Engineer: The target is the spore protease YyaC from Eubacteriales, possibly just one domain of it: MLKETKVSYFNPETSLASFHFIHTLKSCYKECFSLNKHLVILCIGSDRVIGDCLGPLVGHKLSSLLKSSDITIYGTLNNPVHAKNLNTTIKKIRATIRNPYIIALDSSLGTNSHVGCVTLGKGSLSPGIGTGKSLPQVGDIYITGIVNESGINNIATLQTTHLNTVMRLADFISSGLYMSVRPSKAR

The starting design is a 64-residue minibinder: MDWEFLEYMPPSDRRVLRRLYAIRKNGGGFDFDFDDDDDSDDDEKFIEAFKNNPAAADVIDFLE

Where does it sit?

Analyst: On a largely helical surface, where the target's L16, F19, L65, Y178 and M179 offer hydrophobic patches. The binder's first helix lays F5 and Y8 against L65. From its second helix, D13 hydrogen-bonds to the backbone of target residues 16 to 18 and to the S18 side chain. Its third helix puts F50 on L16, and its fourth runs past F19, H23 and K26. All structures and outcomes here are computed predictions, unverified by measurement.

Engineer: Call the best design so far the template, with every mutation made on the binder. Characterise the binding outcome of D to N at position 2 with F to N at position 46.

Analyst: Improved predicted binding, so this mutant becomes the template. Neither old residue has a steady contact. N2, in the opening loop, packs on the target's L65 and hydrogen-bonds to Y178 and the backbone of S64, while N46 in the third helix only grazes S15. Unlike aspartate, asparagine can donate a side-chain hydrogen bond, which may help, though the credit belongs to the pair.

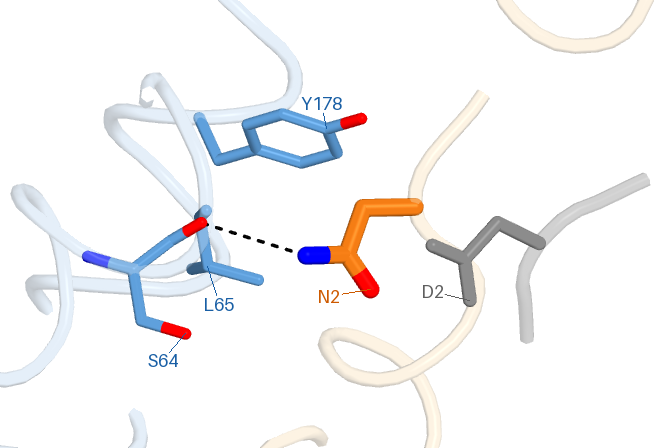
D to N at position 2 near the target's S64, L65 and Y178, with the old side chain gray, the new one orange and target residues blue. Only one of the repeated predictions is pictured each time, with dashes for its possible hydrogen bonds; some don't hold up in repeat predictions, and the text doesn't count them.

Engineer: If we swap in A to E at position 49 and F to L at position 50, does the binder hold on any differently?

Analyst: Not really; the prediction is about the same, and the template stays. In the third helix, E49 gains a contact with the target's L16, and leucine covers L16 and F19 as phenylalanine does, suggesting that an aromatic ring is optional there.

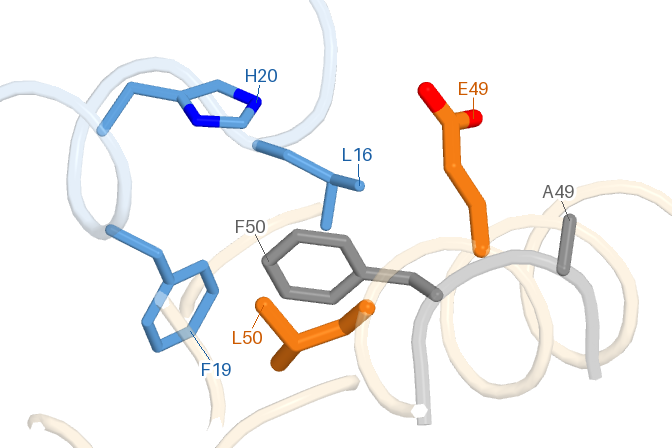
F to L at position 50 and A to E at position 49, with the target's L16, F19 and H20.

Engineer: Is this binder improved by E to K at position 48 and D to E at position 61?

Analyst: It appears not; predicted binding hardly changes, so neither is kept. Position 48 stays clear of the target. In the fourth helix, D61 only brushes the target's S184, whereas the longer glutamate forms a salt bridge with K26 and rests on R182. Exposed salt bridges compete with water, which may explain the lack of benefit.

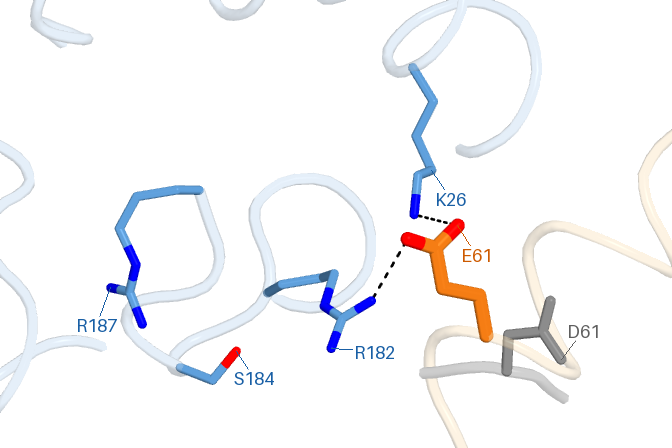
D to E at position 61, with the target's K26, R182 and S184.

Engineer: Characterise N to I at position 2 with D to H at position 61.

Analyst: Impaired predicted binding; the template stands. I2 loses the asparagine's hydrogen bonds and its packing on the target's L65, keeping just a glancing touch on Y178. H61 makes no lasting contact. Losing the polar attachment at position 2 is a plausible cause, but the mutations aren't separated.

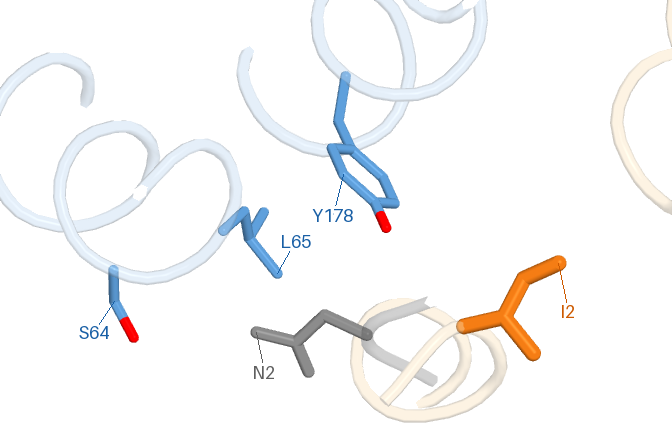
N to I at position 2, with the target's S64, L65 and Y178.

Engineer: With Y to T at position 8 and D to T at position 13, does it hold on differently?

Analyst: Yes, it is predicted to lose hold badly, with no reliable placement on the target, and we discard it. In the template, Y8 spans the target's K61, L65 and D171, while D13 meets the backbone at the start of a helix. Exposed amide groups there suit a carboxylate, and threonine probably replaces neither that charge nor tyrosine's reach.

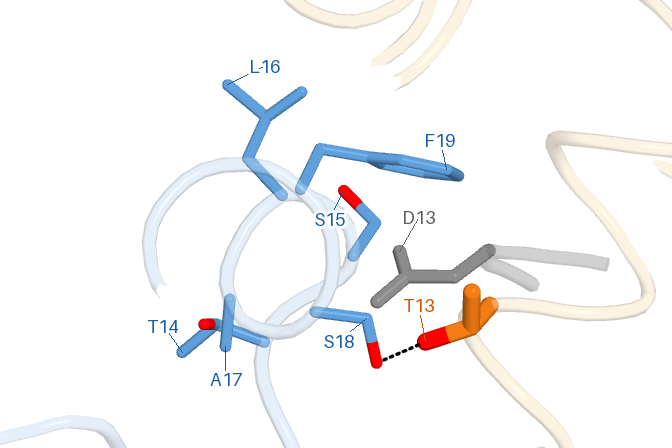
D to T at position 13, with target residues T14 to F19.

Engineer: Is it improved by Y to W at position 8 and D to L at position 13?

Analyst: It appears not; predicted binding is far worse, again without a dependable bound structure, so the template stays. Tryptophan keeps an aromatic ring but adds bulk, and leucine's side chain cannot reproduce D13's hydrogen bonds. Either could be responsible.

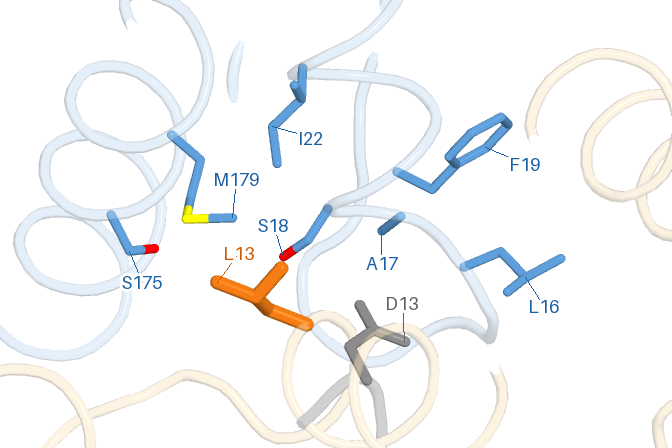
D to L at position 13, with the target's L16, A17, S18 and F19.

Engineer: Characterise F to L at position 50 with N to K at position 52.

Analyst: Improved predicted binding, making this the new template. L50 keeps the contacts with the target's L16 and F19, position 52 touches nothing steadily before or after, and the binder's N53 settles against H20. Since L50 brings no gain when paired with E49, its partner may matter, but the contacts don't show how.

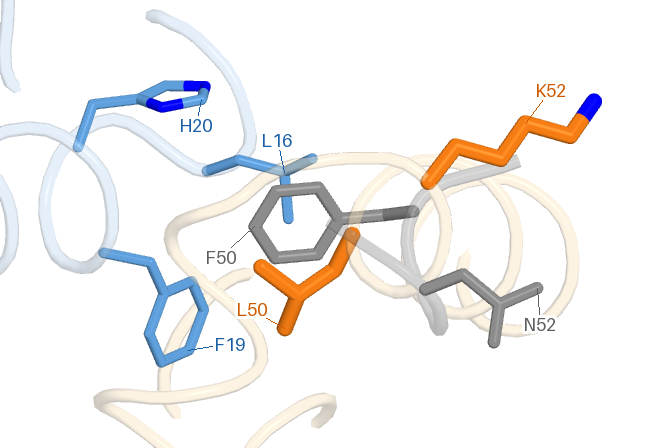
F to L at position 50 and N to K at position 52, with the target's L16, F19 and H20.

Engineer: If we swap in E to R at position 4 and D to E at position 58, does the hold change?

Analyst: Yes, the predicted hold weakens, so both are dropped. In the first helix, E4 hydrogen-bonds to the target's S64 and packs on L65; arginine merely skims L65. In the fourth, E58 still lies against H23 and K26 but lacks D58's hydrogen bond to H23, perhaps because it is too long. The binder's F5, M9 and L17 also lose some packing.

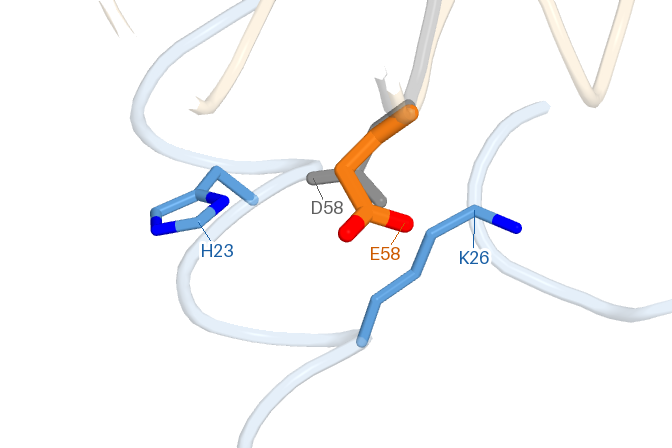
D to E at position 58, with the target's H23 and K26.

Engineer: Is it improved by Y to L at position 21 and I to V at position 47?

Analyst: It appears not; the prediction is much the same, and we keep the template. These positions, in the second and third helices, have no steady target contact in either form. The binder's E4 slips off L65 and its L17 off M179, at no evident cost.

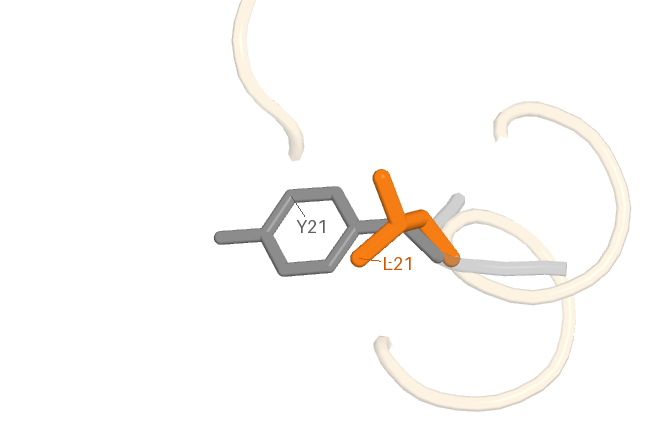
Y to L at position 21, with no target residue close enough to draw.

Engineer: Characterise D to E at position 42 with N to T at position 53.

Analyst: Improved predicted binding, and both carry forward in the template. E42, in the third helix, just reaches the target's S15, which D42 does not. T53, in the following loop, rests on H20 as asparagine does. The binder's P54 gains packing on H23, while N2 loses its bond to the S64 backbone. The fourth helix may sit better, but these small shifts give no firm explanation.

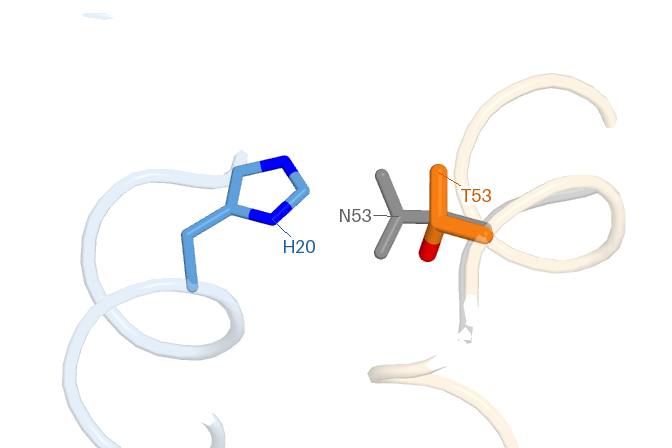
N to T at position 53, with the target's H20.

Engineer: With N to W at position 2 and Y to T at position 8, does it hold on differently?

Analyst: Yes, the modelled hold is far weaker, and the template stays. W2 gives up the target's L65 and Y178. T8 keeps D171 but loses K61 and L65, and the binder's E4 leaves L65 too. Uncovering that hydrophobic patch probably hurts, even with D13 retained.

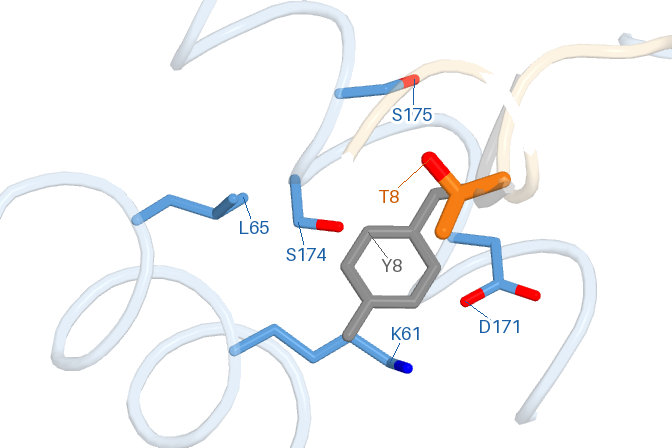
Y to T at position 8, with the target's K61, L65 and D171.

Engineer: Is it improved by K to E at position 25 and E to A at position 64?

Analyst: It appears not; predicted binding stays level, so neither is adopted. Loop position 25 is out of contact with either charge. The terminal E64 only brushes the target's R182 and K185, and alanine brushes S184 instead, so little seems to be at stake.

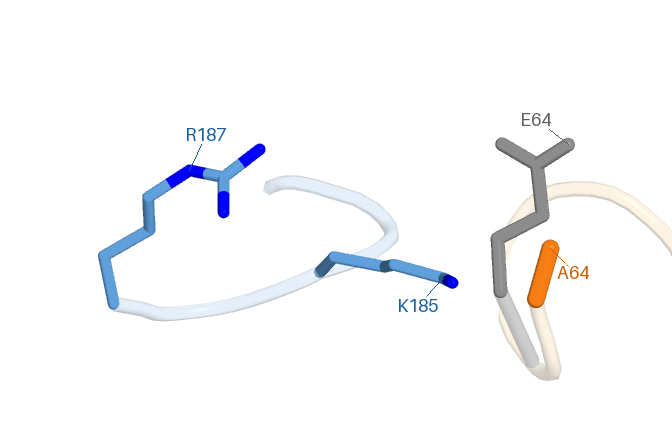
E to A at position 64, with the target's K185 and R187.

Engineer: Characterise Y to R at position 8 with D to N at position 58.

Analyst: Severely impaired predicted binding; the template stands. R8 forms a salt bridge with the target's D171, but brings positive charge close to K61 and abandons L65. N58 keeps K26 but loses H23, hydrogen bond included. The new salt bridge apparently cannot offset the combined losses.

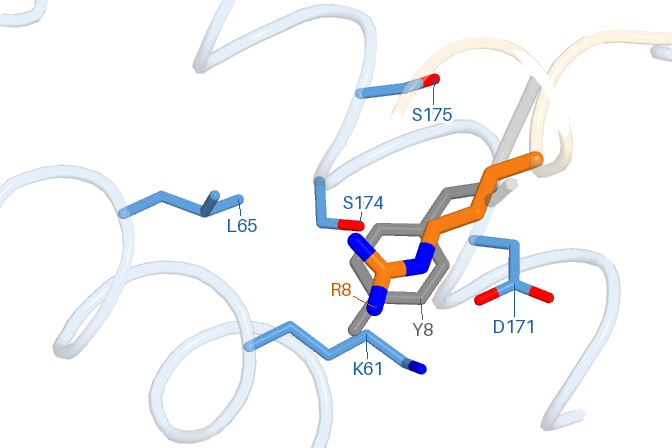
Y to R at position 8, with the target's K61, L65 and D171.

Engineer: If we swap in A to R at position 55 and D to Q at position 61, does the hold change?

Analyst: Yes, it is expected to weaken greatly, so we discard both. A55, in the fourth helix, tucks against the target's F19 and H23. Arginine hydrogen-bonds to H20 but loses F19, and the binder's T53 comes off H20. Position 61 grazes K26 either way, so crowding at 55 is the likelier cause.

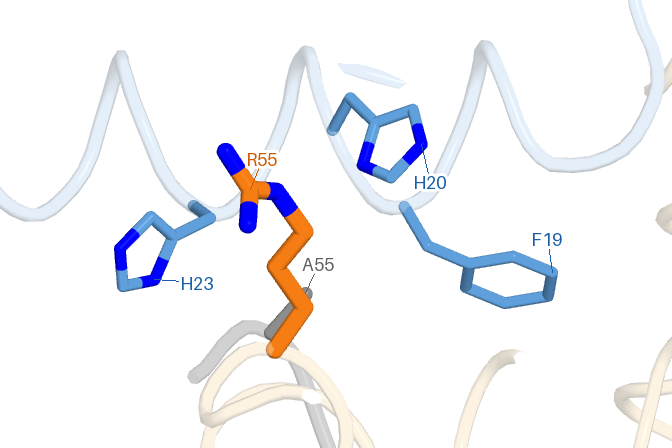
A to R at position 55, with the target's F19, H20 and H23.

Engineer: Is it improved by F to M at position 5 and L to D at position 50?

Analyst: It appears not; predicted binding is far worse, with no trustworthy docked arrangement, and the template stays. F5 bridges the target's L65, Y178 and M179, which flexible methionine may do less well. Aspartate would press a charge against the hydrophobic L16 and F19. The blame can't be divided.

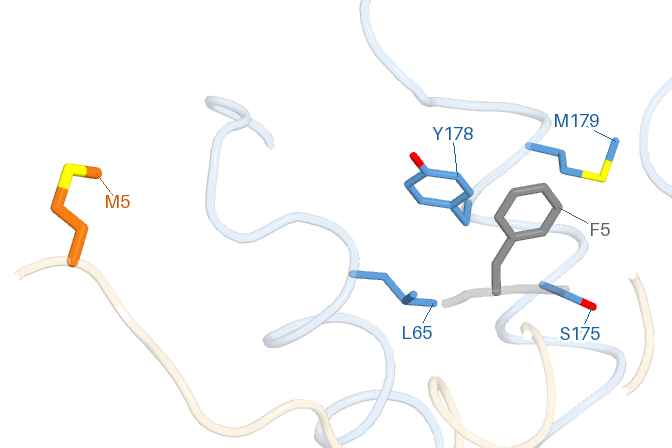
F to M at position 5, laid onto the earlier design's pose, with the target's L65, Y178 and M179.

Engineer: Characterise A to E at position 49 with E to A at position 64.

Analyst: Essentially unchanged predicted binding, so neither is kept. E49 turns a light touch on the target's L16 into packing, and A64 stays marginal beside R182. Both positions seem tolerant.

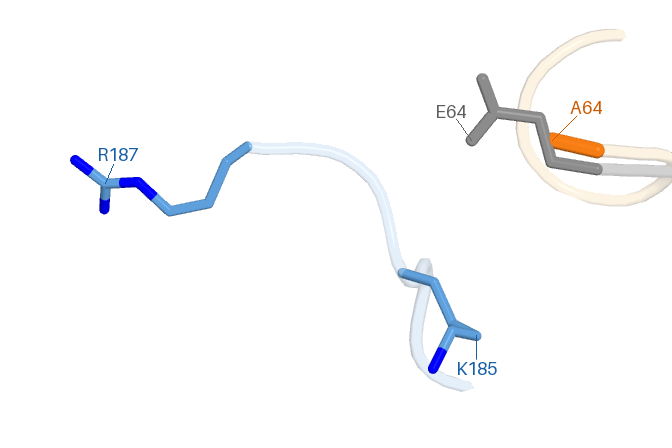
E to A at position 64, with the target's K185 and R187.

Engineer: Which design is best overall?

Analyst: The current template, carrying N2, E42, N46, L50, K52 and T53, is predicted to bind far better than the start, with a confidently modelled interface: MNWEFLEYMPPSDRRVLRRLYAIRKNGGGFDFDFDDDDDSDEDEKNIEALKKTPAAADVIDFLE

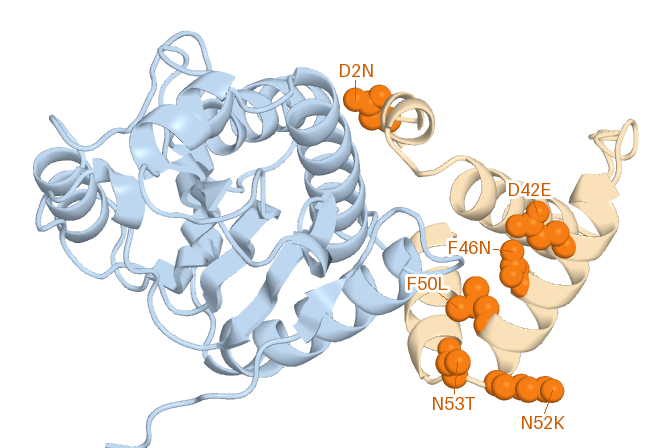
The final complex, with the target pale blue, the binder pale orange and side chains that differ from the start as orange spheres.

Engineer: What does this target want from a binder?

Analyst: The mutations come in pairs, so individual preferences are inferences. The predictions favor aromatic F5 and Y8 over the target's L65, with asparagine at binder position 2 and glutamate at 4 alongside. They favor aspartate at 13 for the backbone of target residues 16 to 18, and aspartate at 58 for H23. Around the target's F19, they favor a hydrophobic residue at 50 and a small one at 55. The binder's M9, V16, L17, V59 and F62 add hydrophobic cover over F19 and M179, though their alternatives are untested.

They disfavor charge at 50, bulk at 55, large hydrophobic residues at 2, and trading tyrosine at 8 or aspartate at 13 or 58 for the alternatives tried. An added salt bridge or hydrogen bond appears to be a poor exchange for packing on L65 or F19.